Antibody substitutions at the surface of Pseudomonas ribosomal protein L7/L12

A strand glutamate, salt-bridged to a heavy-chain arginine, marks the site where this antibody Fv meets ribosomal protein L7/L12 from Pseudomonas. All structures and binding effects here are computed, and none comes from experiment.

Target sequence: MHSDNPNYASENNLYAVWLDSVGPDLIAVIAAVRELTGLPFGDAKALVESAPVAIATEISKDTADWAKARLEQARAQASVRPS

Starting antibody: VH: EVQLVESGGGLVQPGGSLRLSCAASGFTISNSLMNWVRQAPGKGLEWVGEIINEALKYTTHYAESVKGRFTISRDDSKNSLYLQMNSLKTEDTAVYYCARGPTIGVKKPYPGVHKYPWGQGTTVTVSS VL: DIVMTQTPLSLSVTPGQPASISCKSSQSALGRFGNMYLNWVLQKPGQSPQRLIYEVSKRDSGVPDRFSGSGSGTDFTLKISRVEAEDVGVYYCMQMGQGTTFGQGTKLEIK

A model of the two together, with the target as the first chain:
């Protein structure tokens, strides 16, 4: 077991992807959120309808940017924020 | 220090019941999806189930092998996770771990602790 | 359900030599977004499991550089560039992209 290493930079650069608003196509956003979270339909729908909400947290920036793009493809408003 | 500590394991006869607890310290579980995972003697890790946070109304999901017999609950005010096991079978014999899962459905800024410990485990033996 | 298949199931390595463990998922849907949810976990003898790698390739806090993860789609690999005695244990790949499932585990031993 290794102790925390203060020079291990990747552990301080984690992000969240937020669903800021659903937009006009609820079903498409639910599908995107299911792909991002693995949640069953009912849970994904409940999450989407609770926007603004973080869909995933403690992920890398490149993964958060990818997830944001996926949500925007479904015509939602999304953002990446530090975690 | 970030820790999870399981307790409540023991010897129980088939058909019996047992309640496991998991106490978290060094982080708050309230935003986290929490898992129970088990490991039968000499076998690999098997997911038992999960409980999501308040934002998703504490929704639970279970492995098919335990559905209808096991119930996961949490008490965020006590920073604790529970597993109620009913109608126990010999194949439920295992070390049971609680584990922090991903954070889904956060509505407020998350005061991040990026450590994901597993507990030490508590042993359940189901035997005649 | 997604099935995670590990190979080999057992590995015996001379100290200082490399080791490589393969993990394959049964479904390509994991590969689209699997980078977010593909982890590697180590269980050392007599200990509880601990996360080593998250998002396919990101090392967890305190994990040495000799551990690296890679892969995409349905095929993922954990490599240890130079095995040390403290690396003994059972390695599991784990997905959380559609429910949660584990590979069978790979036992790493020193010969």
């Amino acid at each position: 077991m290794h102790s925390d290493n203060p020079n291990y930079a990747s552990e301080n650069n984690l992000y969240a992807v937020w669903l800021d608003s659903v937009g006009p196509d609820l079903i498409a956003v639910i599908a995107a959120v299911r792909e991002l979270t693995g949640l069953p339909f009912g849970d994904a729908k409940a999450l989407v309808e609770s926007a603004p909400v973080a869909i995933a947290t403690e992920i890398s920036k490149d993964t958060a940017d990818w997830a944001k793009a996926r949500l925007e493809q479904a015509r939602a408003q999304a953002s990446v924020r530090p975690s | 220090e970030v820790q999870l500590v399981e307790s409540g394991g023991g010897l129980v006869q088939p058909g019996g019941s047992l309640r496991l607890s998991c106490a978290a310290s060094g982080f708050t579980i309230s935003n986290s999806l929490m898992n129970w995972v088990r490991q039968a003697p000499g076998k690999g890790l098997e997911w038992v189930g999960e409980i999501i946070n308040e934002a998703l109304k504490y929704t639970t999901h279970y492995a098919e092998s335990v559905k209808g017999r096991f119930t996961i609950s949490r008490d965020d005010s006590k920073n604790s996770l529970y597993l109620q096991m009913n109608s126990l079978k010999t194949e439920d014999t295992a070390v049971y771990y609680c584990a922090r899962g991903p954070t889904i459905g956060v509505k407020k800024p998350y005061p991040g602790v990026h450590k994901y410990p597993w507990g030490q485990g508590t042993t359940v033996t189901v035997s005649s | 359900d997604i099935v995670m298949t590990q190979t080999p199931l057992s590995l015996s390595v001379t100290p200082g030599q490399p080791a490589s463990i393969s993990c394959k998922s049964s479904q390509s849907a994991l590969g689209r977004f699997g980078n977010m949810y593909l982890n590697w976990v180590l269980q050392k003898p007599g200990q509880s499991p601990q996360r080593l790698i998250y998002e396919v390739s990101k090392r967890d806090s305190g994990v040495p550089d000799r551990f690296s993860g890679s892969g995409s789609g349905t095929d993922f690999t954990l490599k240890i560039s130079r095995v040390e005695a403290e690396d003994v244990g059972v390695y599991y790949c784990m997905q959380m992209g559609q429910g949660t499932t584990f590979g069978q585990g790979t036992k790493l031993e020193i010969k």

Numbering is sequential along each chain. Each mutant is made from, and compared with, the reference, meaning the best design so far.

What does heavy-chain A55V do in CDR-H2?

Prediction: It scores above the starting design and becomes the reference. Alanine has no steady contact, while valine grazes target L47 and S50, perhaps adding a little nonpolar cover to that helix.

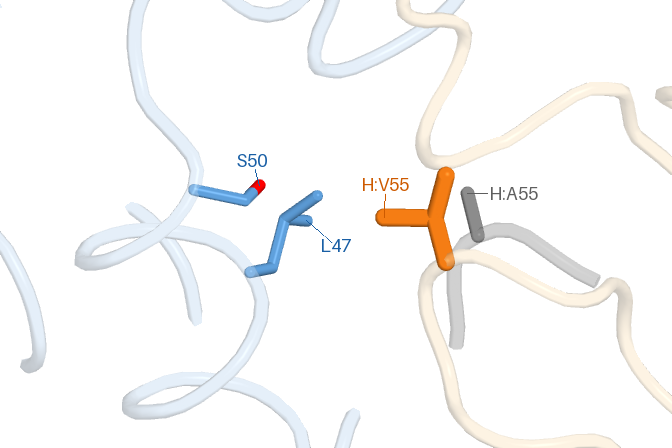
Heavy-chain A55V, with the old side chain gray, the new one orange, and target L47 and S50 blue. The close-ups each come from a single predicted structure, whose polar contacts are dashed; the text counts only contacts that most of the models share.

How do heavy-chain G105W and H114K fare in CDR-H3?

Prediction: They score far below the reference. G105 forms a backbone hydrogen bond with target A54. Tryptophan instead lies against target L39, L47 and I55 in a shifted pose, and lysine loses histidine's packing on target L14. Bulk may displace the loop, though either substitution could contribute.

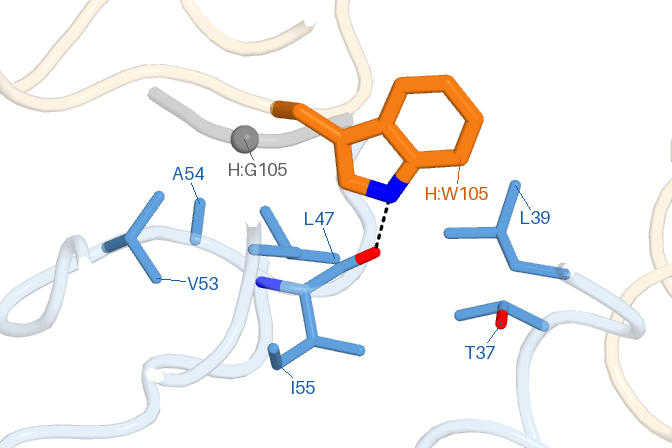
Heavy-chain G105W with target L39, L47, A54 and I55.

What follows from heavy-chain L56R in CDR-H2?

Prediction: The predicted loss is large. Leucine rests against target L39, D43 and L47, whereas arginine only brushes L39 and the pose moves. Despite the nearby aspartate, this patch seems to favor a nonpolar partner.

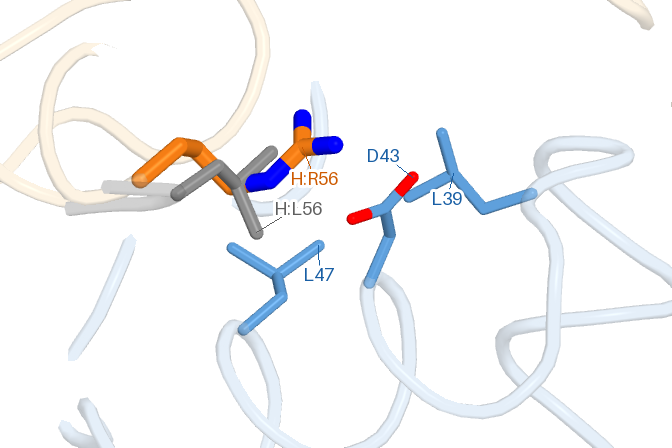
Heavy-chain L56R with target L39, D43 and L47.

How do heavy-chain I104F and H114L, both in CDR-H3, compare?

Prediction: The mutant comes out behind. Phenylalanine keeps isoleucine's contact with target T37 and adds L39, while leucine takes histidine's place against target L14. These contacts do not explain the decline.

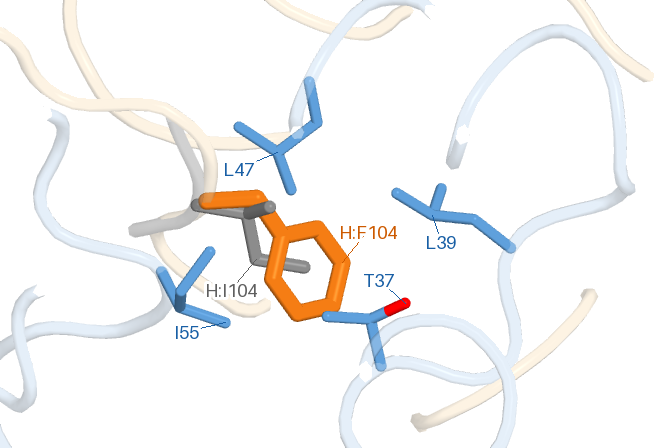
Heavy-chain I104F with target T37 and L39.

What does heavy-chain G105I do alone?

Prediction: It is predicted to be severely damaging, and the complex cannot be placed reliably. Glycine has no side chain and allows unusual backbone angles, so branched isoleucine plausibly obstructs the close approach to target A54.

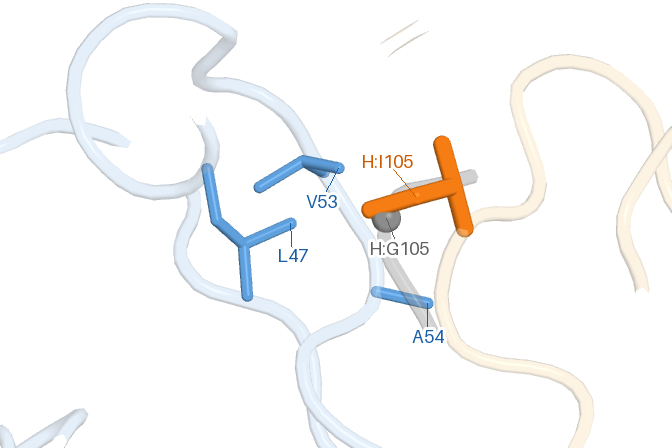
Heavy-chain G105I with target L47, V53 and A54.

What about the neighboring heavy-chain V106I?

Prediction: It scores below the reference. Isoleucine retains valine's backbone bond to target A54 and its packing on T57, and also presses against A54. The larger side chain may fit less comfortably, but the contacts give no clear cause.

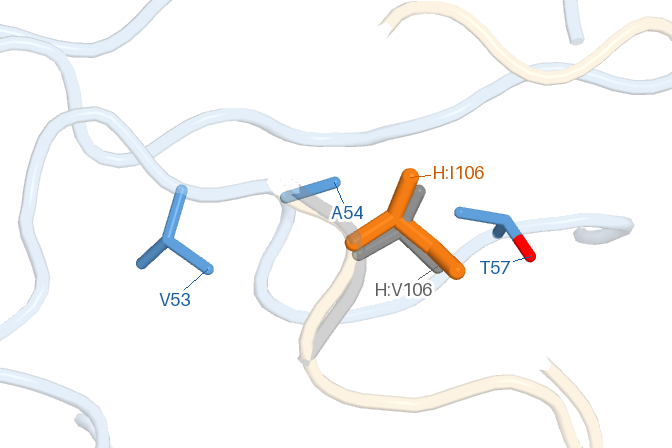
Heavy-chain V106I with target V53, A54 and T57.

Where do heavy-chain G105Y and V113N leave the design?

Prediction: It comes out far behind. Tyrosine trades the backbone bond to target A54 for packing on L39, L47 and I55, and the pose shifts. Asparagine loses valine's faint contact with target E58. The resemblance to the tryptophan mutant suggests crowding at heavy-chain 105.

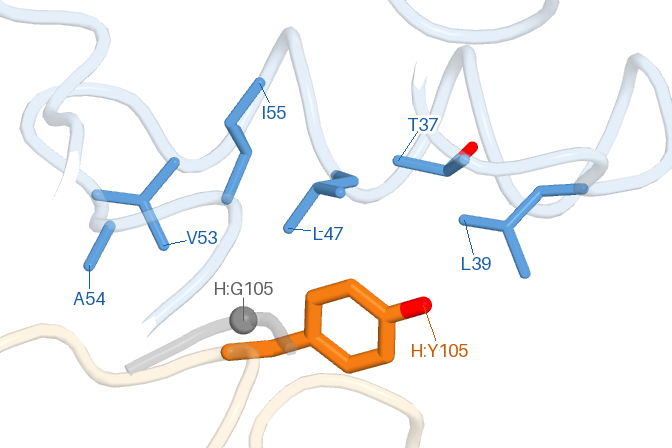
Heavy-chain G105Y with target L39, L47, A54 and I55.

What happens with light-chain M36N in CDR-L1 and G97N in CDR-L3?

Prediction: Together they bring a large predicted loss. Methionine covers target I59 and T63, while the shorter, polar asparagine scarcely reaches T63. Light-chain 97 loses its slight contact with target T37 and G38. Lost packing or lost glycine flexibility could be responsible.

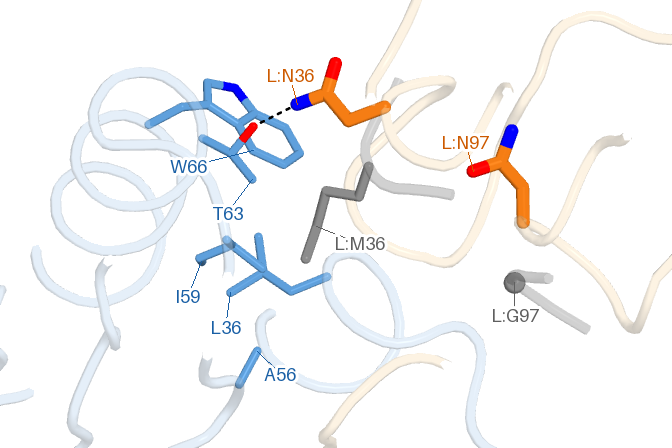
Light-chain M36N and G97N with target I59 and T63.

How does heavy-chain G105S fare with light-chain Y37T in CDR-L1?

Prediction: The pair scores far below the reference. The glycine bonds to target A54 and the tyrosine skims target L36, T37 and A56, but the mutant has no dependable pose to compare. Even serine may be too large, although its effect is not isolated.

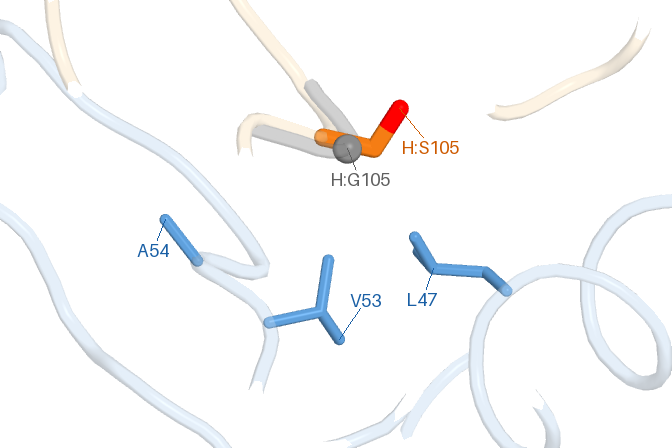
Heavy-chain G105S with target L47, V53 and A54.

What do heavy-chain I52L in CDR-H2 and T103N in CDR-H3 do?

Prediction: They give a predicted gain and are carried forward. Where isoleucine grazes target L39, leucine packs against D43. Asparagine keeps threonine's backbone bond to target T57 and adds hydrogen bonds to T57 and E58. Its amide appears suited to this polar stretch, though the credit cannot be divided.

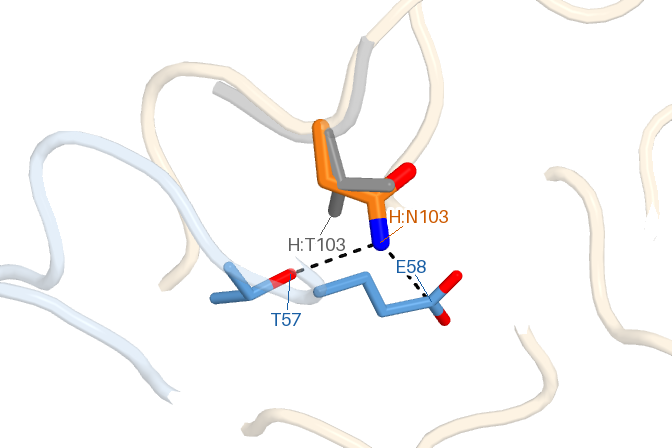
Heavy-chain T103N with target T57 and E58.

What results from light-chain Y37K together with E55Q in CDR-L2?

Prediction: The mutant scores about level, leaving the reference unchanged. Lysine gives up tyrosine's packing on target T37. Glutamine exchanges glutamate's hydrogen bonds to target S60 and T63 for bonding to the E58 backbone. Heavy-chain Y116 also gains a bond to target E58, possibly offsetting the losses.

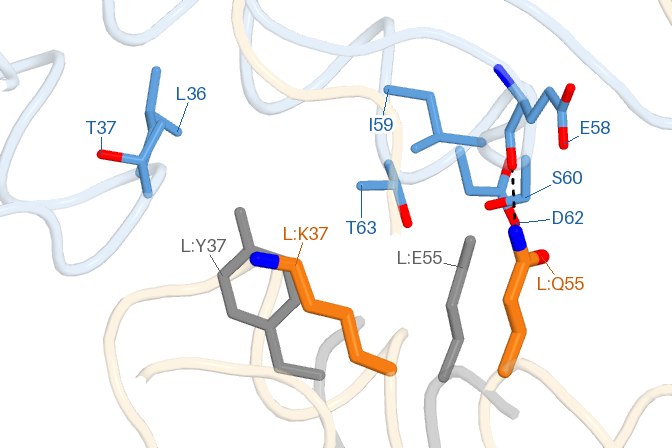
Light-chain E55Q and Y37K with target T37, E58, S60 and T63.

How do heavy-chain Y110E in CDR-H3 and light-chain R32N in CDR-L1 perform?

Prediction: They come out ahead, forming the new reference. Heavy-chain 110 only skims target S83 either way. Asparagine gives up most of arginine's packing on target L36 and W66, and the backbone bond to target E35 passes to light-chain G31. The contacts offer no clear reason for the gain.

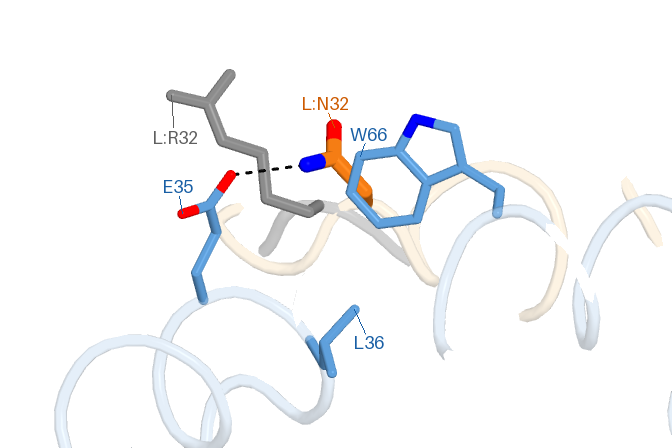
Light-chain R32N with target E35, L36 and W66.

What is the effect of light-chain Y37F with M96R in CDR-L3?

Prediction: The pair is predicted to be advantageous, and both are kept. Phenylalanine packs on target T37 as tyrosine does, so the hydroxyl seems dispensable. Methionine makes no steady contact, whereas arginine hydrogen-bonds to the T37 backbone, a plausible but unisolated source of the gain.

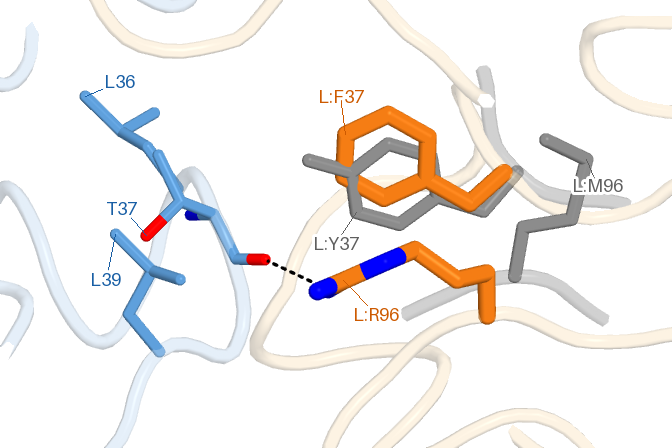
Light-chain Y37F and M96R with target L36, T37 and L39.

What do heavy-chain V106G and K107G do in CDR-H3?

Prediction: The mutant scores far below the reference. The backbone bond to target A54 survives, but valine's packing on target T57 disappears, as do lysine's packing on V53 and its bonds to the S50 and P52 backbones. A run of glycines may also loosen the loop.

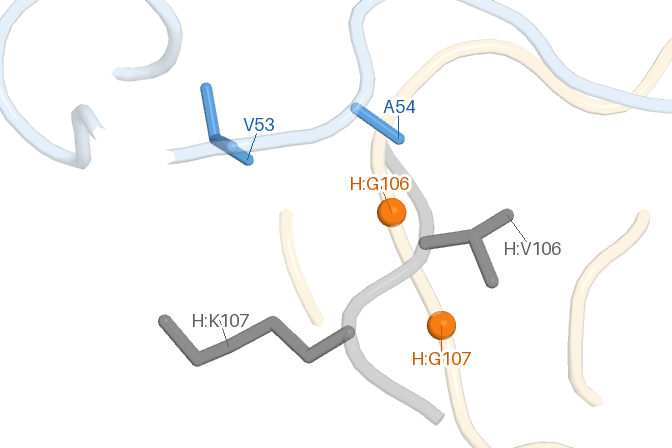
Heavy-chain V106G and K107G with target V53 and A54, the old binder laid onto the new pose.

How do light-chain F33E in CDR-L1 and Q98N in CDR-L3 compare?

Prediction: They are predicted to be tolerated, scoring about the same, and are not kept. Phenylalanine's packing on target E35 gives way to glutamate's faint contact with W66, while light-chain 98 stays loosely near target G38. Both positions appear peripheral.

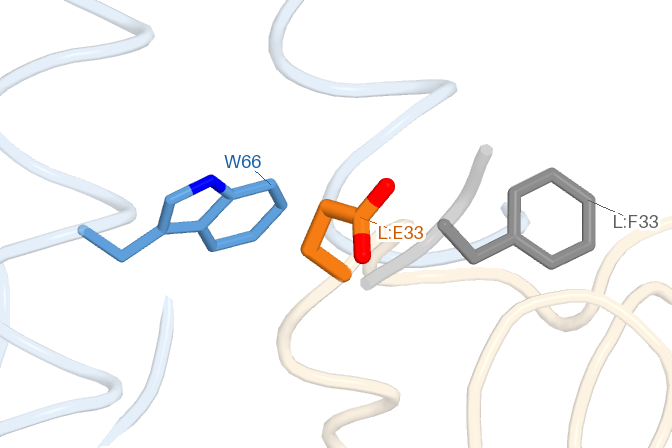
Light-chain F33E with target W66, the old binder laid onto the new pose.

What follows from heavy-chain V113A and light-chain F37V?

Prediction: The mutant roughly ties with the reference, which stays. Alanine loses a glancing contact with target E58, and the light-chain valine only brushes target T37, suggesting that the aromatic ring is not essential here.

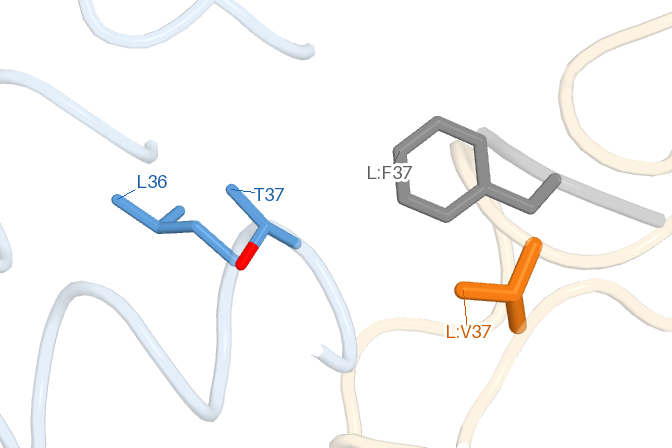
Light-chain F37V with target L36 and T37.

The best design carries heavy-chain I52L, A55V, T103N and Y110E with light-chain R32N, Y37F and M96R. It comes out far ahead of the start in the prediction, with a confidently modelled interface.

Final antibody: VH: EVQLVESGGGLVQPGGSLRLSCAASGFTISNSLMNWVRQAPGKGLEWVGEILNEVLKYTTHYAESVKGRFTISRDDSKNSLYLQMNSLKTEDTAVYYCARGPNIGVKKPEPGVHKYPWGQGTTVTVSS VL: DIVMTQTPLSLSVTPGQPASISCKSSQSALGNFGNMFLNWVLQKPGQSPQRLIYEVSKRDSGVPDRFSGSGSGTDFTLKISRVEAEDVGVYYCMQRGQGTTFGQGTKLEIK

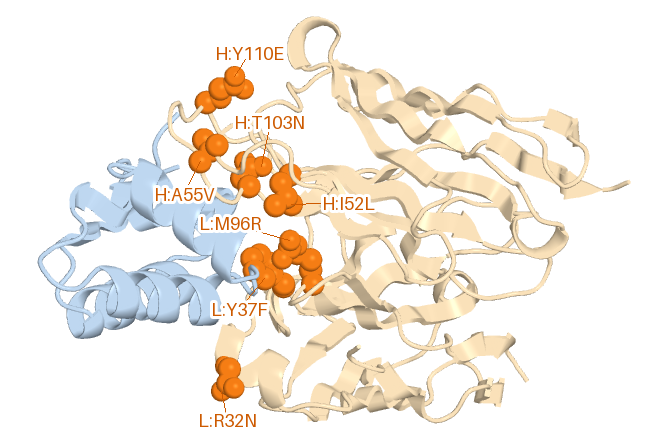
The final complex, with the target pale blue, the antibody pale orange, and side chains that differ from the start as orange spheres.

The predictions favor a CDR-H3 whose backbone pairs with target A54, I55 and T57. That arrangement prefers glycine at heavy-chain 105, compact valine at 106 and, probably, a long hydrogen-bond donor such as lysine at 107. Heavy-chain R100, N103 and Y116 supply charged and polar partners for target E58, while CDR-H2 does best with nonpolar V55 and L56 near target L47. On evidence from paired substitutions, heavy-chain L52 suits target D43, light-chain M36 suits target T63, and light-chain R96 suits the target T37 backbone. Light-chain 33 and 37 appear more permissive.

The predictions argue against any side chain at heavy-chain 105, arginine at 56, extra bulk at 106, or stripping 106 and 107 to glycine. Added packing alone does not ensure a predicted gain, especially when it disturbs the backbone pairing.